# Fitting a helical minibinder to a phage tail protein

The chemical problem at this site is a mixed surface. Greasy leucine, isoleucine and methionine side chains sit beside polar groups that cost energy to bury without a partner, and a binder has to accommodate both. The target is a phage tail protein from Gammaproteobacteria, possibly just one domain of it, and the binder is an 86-residue minibinder.

Target sequence: MTDNTKISLSTPIKQGDKHIKEIELRKPMAGELRGIKLLDIMQMDVSAYLPLLPRISTPALTEQQIVTLDPADLIQLMSGVQSFFVASDSPST

Starting binder: SSLEEEKKELEKKILESAERFVKLIWFLFLKDPNRKSKKVKERYIKPLEQAKAFLKFLAKMLGNDELAERIEKIFEKEIEKIKKVN

Predicted structure:
């Protein structure tokens, strides 16, 4: 059983009167990766993360929120996404 | 050819991604005014550990264990560098 990845933002995102301080990411399903190149994910190309993060984040991020993130927070989110591609399958070797 | 050329190009991009990422993390880390705290260091080390695992996985999928070892060394060097900042 794999838990979602929680990412604490050092610079909260203002959304109306609320501040988003934590983003939970879930593992994307194959259909959610449609149109997204693994090479771009590998290279930290923000353009690949713009369509992906809204699909898998809770609360759902908008692309505008993503492009205005503090760079250190964006890296945390991108790192979280990358972890889903290498998350351990099972305790087997 | 085209398959072998694509593999070599992907291996090159994996290595370039590792080198670019450690430089980016170092740049952001040095700009962080709280970089001396253990908690802040962990914030920058965690993405390095994840990128290391990701890029090593890709190298191993290509059957290139030498590249995976190079990735390991690149990231571990950067992680140790962050840990030693006072």
């Amino acid at each position: 059983m794999t838990d979602n990845t929680k990412i604490s933002l050092s610079t909260p995102i203002k959304q109306g009167d609320k501040h988003i301080k934590e983003i939970e990411l879930r593992k994307p399903m194959a259909g959610e990766l449609r149109g997204i190149k693994l090479l771009d994910i590998m290279q930290m190309d923000v353009s690949a993360y713009l369509p992906l993060l809204p699909r898998i984040s809770t609360p759902a991020l908008t692309e505008q929120q993503i492009v205005t993130l503090d760079p250190a927070d964006l890296i945390q989110l991108m790192s979280g996404v990358q972890s889903f591609f290498v998350a351990s399958d099972s305790p087997s070797t | 050819s085209s398959l072998e050329e694509e593999k070599k190009e992907l291996e090159k991009k994996i290595l370039e991604s590792a080198e670019r990422f450690v430089k980016l993390i170092w740049f952001l880390f040095l700009k962080d005014p709280n970089r001396k705290s253990k908690k802040v260091k962990e914030r920058y080390i965690k993405p390095l550990e994840q990128a290391k695992a990701f890029l090593k996985f890709l190298a191993k999928m290509l059957g290139n264990d030498e590249l995976a070892e190079r990735i390991e060394k690149i990231f571990e060097k950067e992680i140790e560098k962050i840990k030693k900042v006072n």

All structures and effects here are computational, so a prediction rather than an assay decides each outcome.

In the starting model, the binder's helices 1 and 2 lie across a mostly helical face of the target. Each step makes substitutions in the parent, meaning the best design so far.

## Step 1: K to R at position 13

The predicted result of K to R at position 13 is a setback. The binder's K13, in helix 1, rests against the target's L39, while the variant has no reliable docked pose. Arginine keeps the charge, and its broader tip may fit less easily beside leucine, but that is a guess. The parent stays.

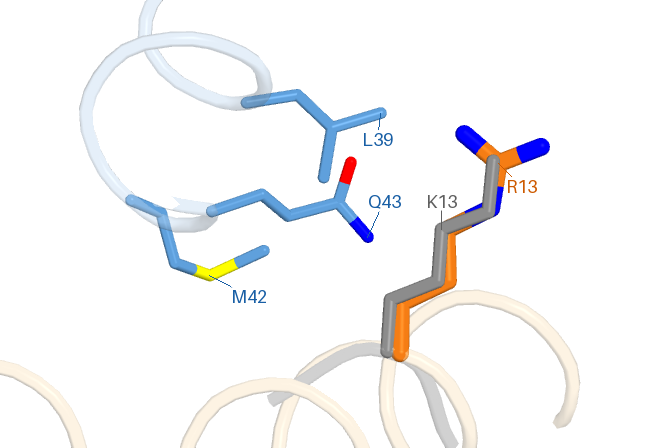
K to R at binder position 13 near target L39, M42 and Q43, with the old side chain gray, the new one orange and target residues blue. The close-ups each come from a single predicted structure, whose polar contacts are dashed; the discussion ignores those that don't recur across predictions.

## Step 2: I to K at position 25

With I to K at position 25, the binder is predicted to bind worse. Its I25, in helix 1, lies against the target's I75, and with lysine the model cannot place the binder confidently. A charge is probably unwelcome beside this nonpolar surface, and I25 is kept.

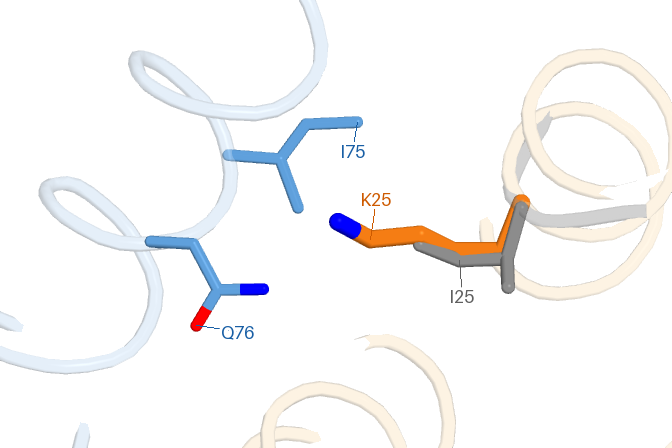
I to K at binder position 25 near target I75 and Q76, with the variant laid onto the earlier design's pose.

## Step 3: R to W at position 43, K to R at 46

Due to R to W at position 43 and K to R at 46, the modelled interaction is greatly reinforced. Both sit in helix 2. The binder's R43 hydrogen-bonds to the backbone of target S8, forms a salt bridge with target D73, and bonds through its own backbone to target Q76. W43 gives up the salt bridge, keeps those hydrogen bonds and packs against target S10, A72, D73 and Q76. Tryptophan plausibly suits the spot because it combines a donor with a broad, flat surface.

The binder's K46 only grazes target Q76 and S79, whereas R46 hydrogen-bonds to the backbone of target K6. Binder Q50 gains a bond to target S79 and binder L28 meets target A72, although packing on target I75 thins. The credit cannot be divided, and both substitutions enter the parent.

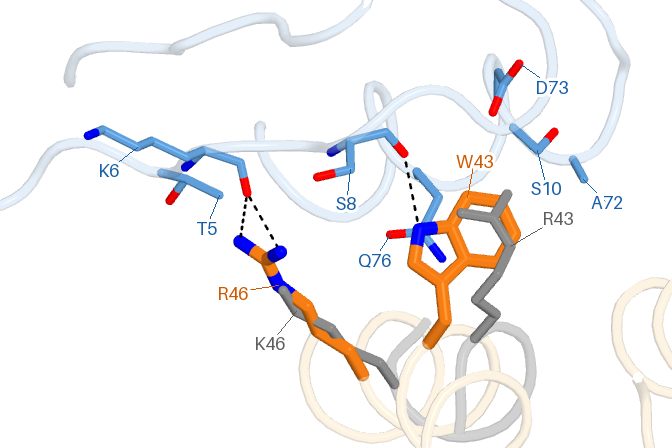
R to W at binder position 43 and K to R at 46, with target T5, K6, S8, S10, A72, D73 and Q76.

## Step 4: I to M at position 14

Consider I to M at position 14. Relative to the parent, predicted affinity is sharply lowered. The binder's I14, in helix 1, now just brushes target M42, and methionine packs against it more fully. However, binder Q50 loses its hold on target S79. The longer side chain may nudge the binder out of register, so I14 stays.

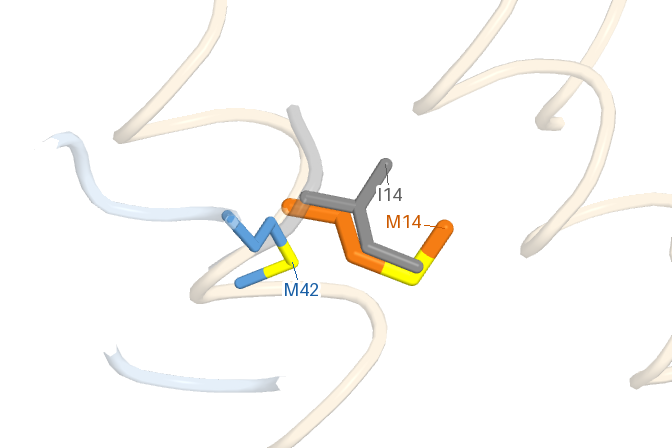
I to M at binder position 14, beside target M42.

## Step 5: L to R at position 10

Placed in the parent, L to R at position 10 shifts predicted binding very unfavorably. The binder's L10, in helix 1, hardly reaches target L39, yet the arginine variant has no dependable pose. So faint a contact explains little; perhaps leucine supports the binder's own fold. The parent is unchanged.

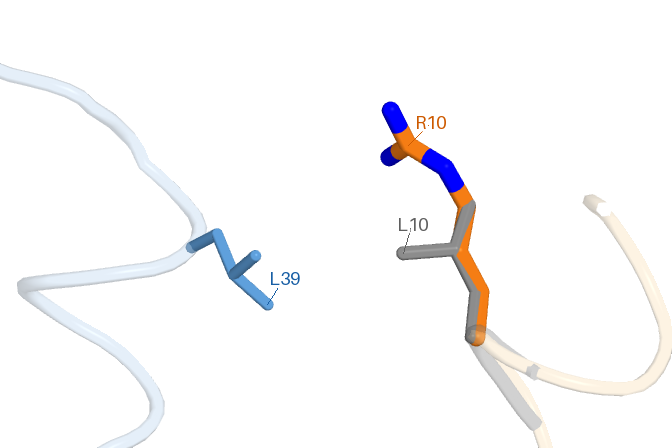
L to R at binder position 10 near target L39, with the variant laid onto the earlier design's pose.

## Step 6: A to N at position 51

Following A to N at position 51, computed affinity increases. The binder's A51, in helix 2, scarcely meets target Q82, while asparagine hydrogen-bonds to it. Binder S17 also packs on target M42 and bonds to its backbone. A short amide seems to satisfy the glutamine without crowding, outweighing the lost contacts of binder L28 with target P71 and binder Q50's bond to target S79. N51 is carried forward.

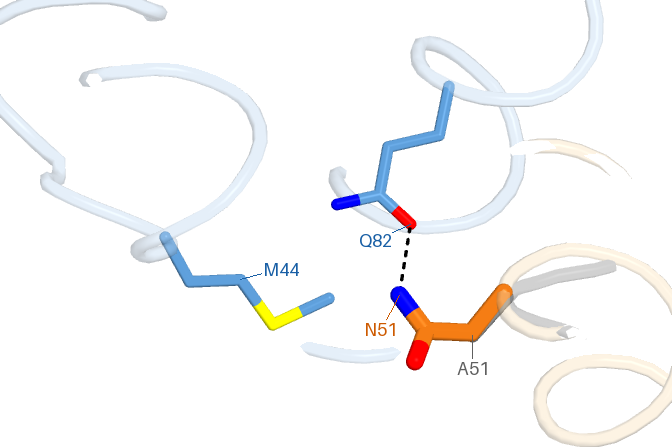
A to N at binder position 51, with target M44 and Q82.

## Step 7: I to S at position 14, F to Y at 54

For I to S at position 14 with F to Y at 54, the prediction is a large setback. In helix 1, serine largely gives up the packing that binder I14 has on target M42. In helix 2, binder F54 sits among target L38, I41, M42, Q82 and F85. Tyrosine keeps those contacts, reaches target V86 and hydrogen-bonds to the backbone of target L38. Lost packing or the cost of burying a hydroxyl could be responsible, and neither substitution is kept.

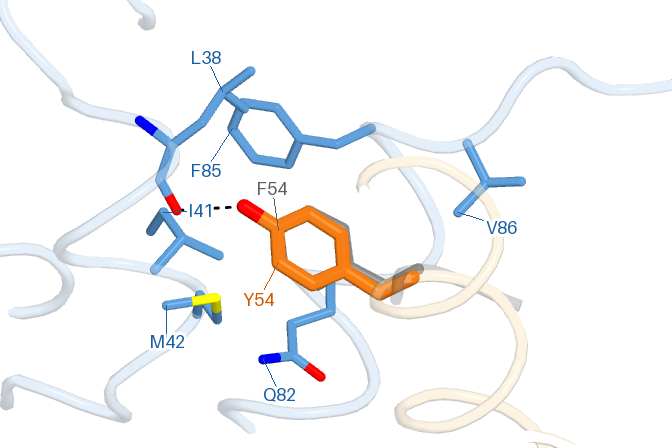
F to Y at binder position 54, with target L38, I41, M42, Q82, F85 and V86.

## Step 8: Positions 25, 32, 64 and 83

The variant with I to V at position 25, D to N at 32, N to S at 64 and K to R at 83 is predicted to bind better. Valine drops the binder's faint contact between I25 and target I75. Positions 32 and 64, in loops, and 83, in helix 3, have no lasting target contact before or after. Elsewhere, binder P47 regains target I75 and binder Q50 regains its bond to target S79. The effect looks indirect and cannot be assigned to one substitution. All four join the parent.

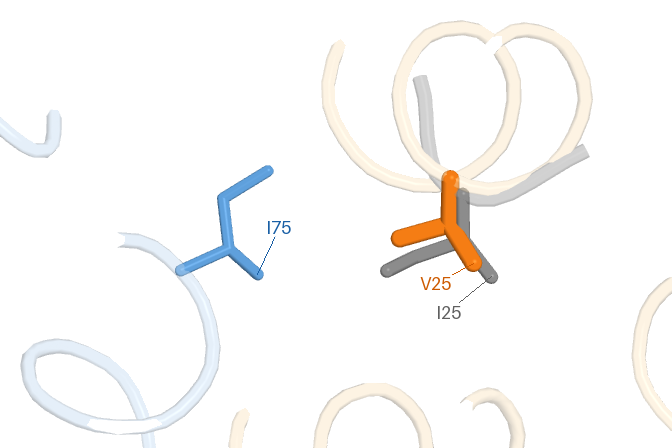
I to V at binder position 25, near target I75.

## Step 9: Positions 13, 43, 46 and 54

With K to Y at position 13, W to Q at 43, R to S at 46 and F to N at 54, the modelled interaction is badly undermined. No trustworthy pose remains. Binder K13 only skims the target, but W43 and F54 pack broadly and R46 reaches the target's backbone. Smaller polar replacements probably strip both ends of helix 2 of their grip, though the causes cannot be separated. The parent stands.

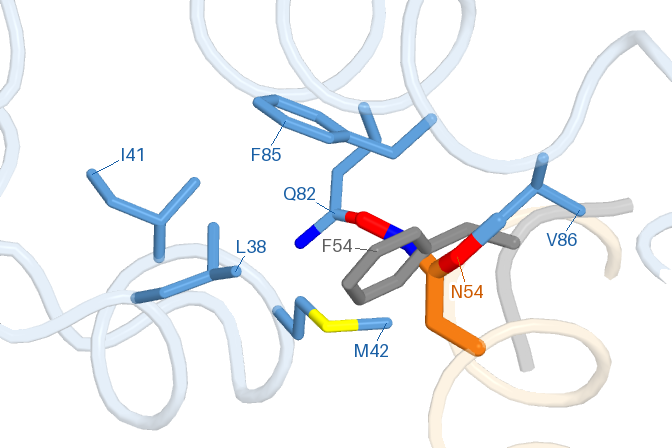
F to N at binder position 54, with target L38, I41, M42, Q82, F85 and V86.

## Step 10: Positions 13, 47, 54 and 57

Take K to W at position 13, P to A at 47, F to L at 54 and F to L at 57. Predicted affinity falls far below the parent's, and the pose becomes uncertain. In the parent's helix 2, P47 lies on target I75 and Q76, F54 fills its nonpolar pocket, and F57 brushes target F85 and V86. Shrinking all three may leave gaps, and the bulk at 13 could also contribute. None is retained.

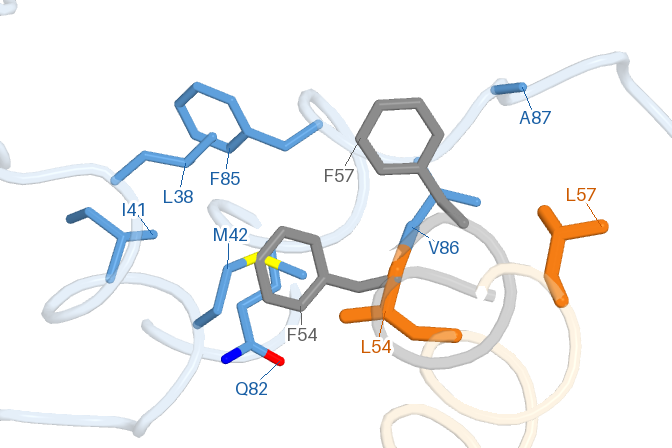
F to L at binder positions 54 and 57, with target L38, I41, M42, Q82, F85, V86 and A87.

## Step 11: L to V at position 58

Introducing L to V at position 58 moves predicted binding strongly in the unfavorable direction. The binder's L58, in helix 2, spans target L38 and M42, while valine reaches only M42. Binder S17 loses target M42, and binder W43 loses its bond to target S8. Leucine's particular length and shape seem to help seat the whole helix, so it stays.

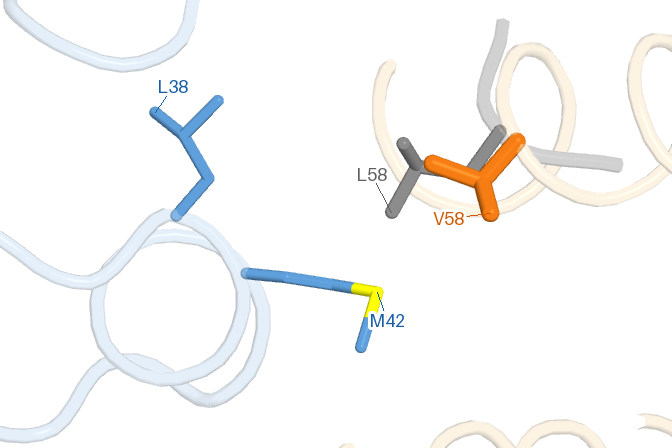
L to V at binder position 58, with target L38 and M42.

## Step 12: W to L at position 43

After W to L at position 43, computed affinity decreases steeply. The binder's W43 covers target S10, A72, D73 and Q76 and bonds to the backbone of target S8, but the leucine variant cannot be docked with confidence. Leucine has neither the ring nor a side-chain donor, which suggests that hydrophobicity alone is insufficient here. W43 remains.

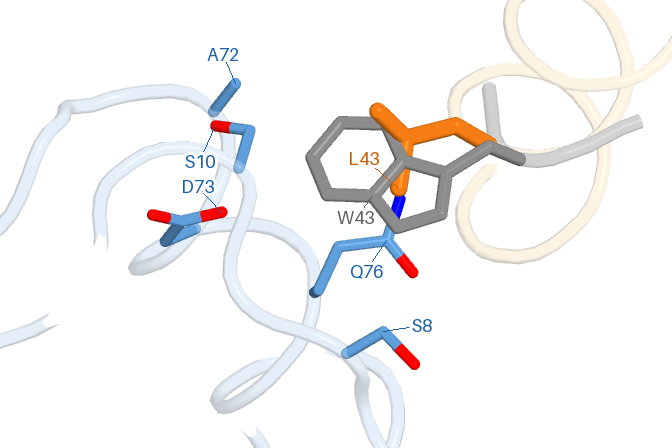
W to L at binder position 43, with target S8, S10, A72, D73 and Q76.

## Step 13: Q to Y at position 50, L to Y at 58

In short, Q to Y at position 50 with L to Y at 58 is a major predicted setback. The binder's Q50, in helix 2, hydrogen-bonds to target S79 and the backbone of target G80. Tyrosine loses these bonds and rests on target S83 and V86. Binder Y58 keeps target M42 but loses L38, while binder I14 and S17 come away from target M42. The rings may be too bulky, although either could dominate. Both are discarded.

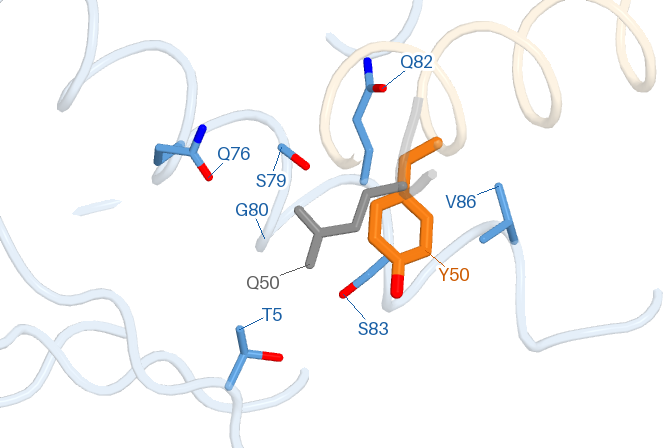
Q to Y at binder position 50, with target T5, Q76, S79, G80, Q82, S83 and V86.

## Step 14: F to L at position 54

The variant with F to L at position 54 is expected to bind far worse. Leucine keeps target M42 and Q82 and picks up V86, but loses the ring's contacts with target L38, I41 and F85. Binder S17 also slips off target M42. This lone substitution suggests that the pocket needs phenylalanine's reach, and F54 is kept.

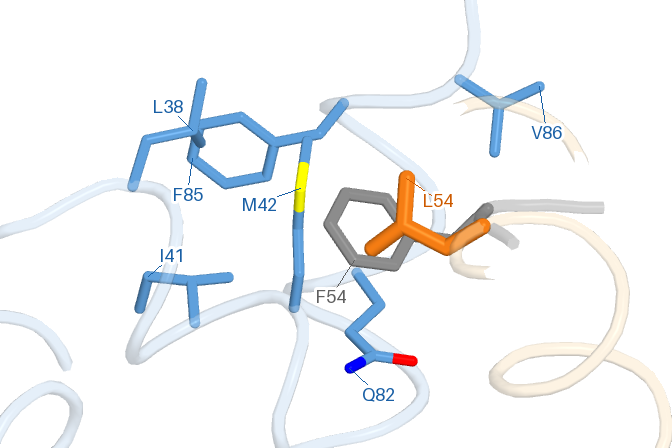
F to L at binder position 54, with target L38, I41, M42, Q82, F85 and V86.

## Step 15: F to L at position 21, F to Y at 54

Owing to F to L at position 21 and F to Y at 54, the predicted interaction is severely weakened. The binder's F21, in helix 1, bridges target M44 and I75, and the variant has no convincing pose. Leucine may be too short to span them, but Y54 also features in the setback of step 7, so the blame is unresolved. The parent keeps both phenylalanines.

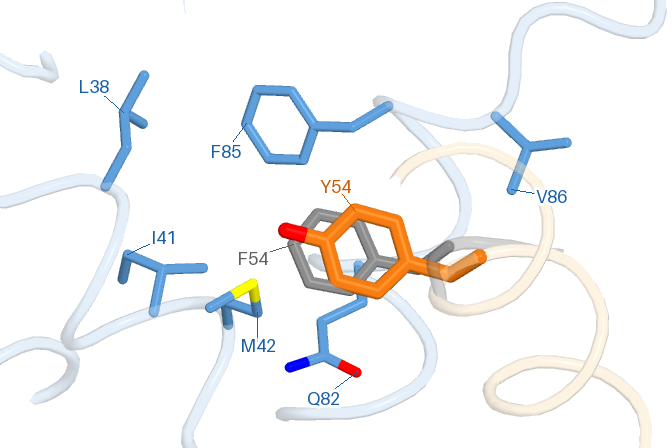
F to Y at binder position 54, shown with target L38, I41, M42, Q82, F85 and V86.

## Step 16: N to Q at position 51, L to F at 58

Consider N to Q at position 51 with L to F at 58. Modelled affinity is lowered. Binder Q51 still bonds to target Q82, and binder F58 still lies on target L38 and M42. However, binder S17 loses target M42 and binder Q50 loses its bond to target S79. The larger side chains may pry neighboring contacts apart, and neither is adopted.

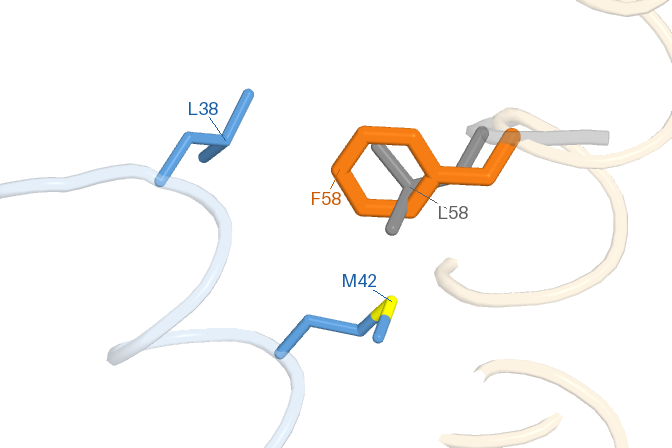
L to F at binder position 58, with target L38 and M42.

## Step 17: L to I at position 24, N to R at 51

Put into the parent, L to I at position 24 and N to R at 51 shift predicted binding unfavorably. In helix 1, isoleucine retains only a trace of binder L24's packing on target I75. Binder R51 keeps the bond to target Q82, packs on target M44 and bonds to the backbone of target M42, while binder I14 and S17 lose M42. Arginine may displace helix 1, or the looser packing at 24 may matter. The parent is retained.

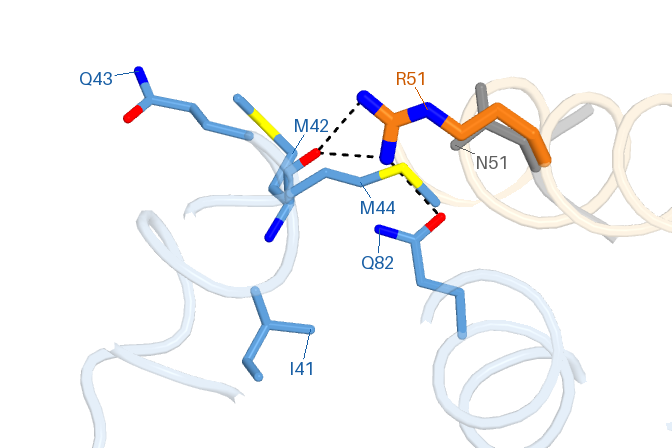
N to R at binder position 51, with target I41, M42, Q43, M44 and Q82.

## What this target wants from a binder

The best design comes from step 8 and carries V25, N32, W43, R46, N51, S64 and R83. It is predicted to bind far better than the start, with a confidently modelled interface.

Final binder: SSLEEEKKELEKKILESAERFVKLVWFLFLKNPNRKSKKVKEWYIRPLEQNKAFLKFLAKMLGSDELAERIEKIFEKEIEKIRKVN

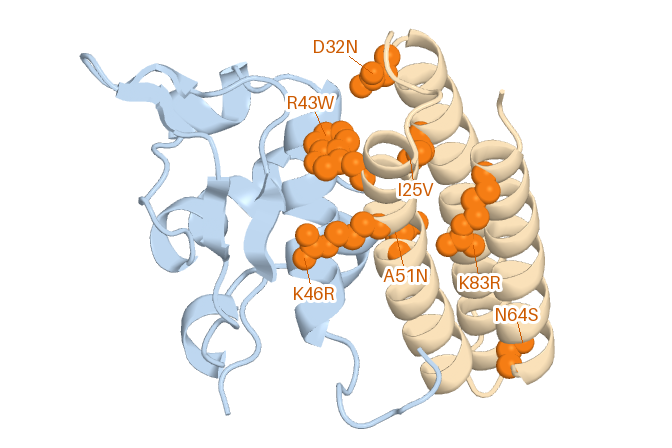
The final complex, with the target pale blue, the binder pale orange and side chains that differ from the start as orange spheres.

The predictions favor an aromatic anchor toward each end of the contact along helix 2. Binder W43 offers a broad ring and a donor near target S8, supported by R46 reaching the backbone of target K6. Binder F54 fills the pocket around target L38, I41, M42 and F85. Between them, the models favor amides, with binder Q50 facing target S79 and G80 and the short N51 facing target Q82.

Around target M42, they favor closely fitted aliphatic side chains at binder positions 14, 55 and 58, with the small, polar S17 bonding to the target's backbone. Binder F21, L24, L28 and P47 cover the nonpolar stretch from target P71 to I75, though these positions are not tested singly.

The predictions argue against leucine at either anchor, valine at 58, methionine at 14, arginine at 10 or 13, and lysine at 25. Larger residues at 50, 51 and 58 and tyrosine at 54 also fare poorly, but only in combinations. A new local contact is not enough when it comes at the expense of the fit elsewhere.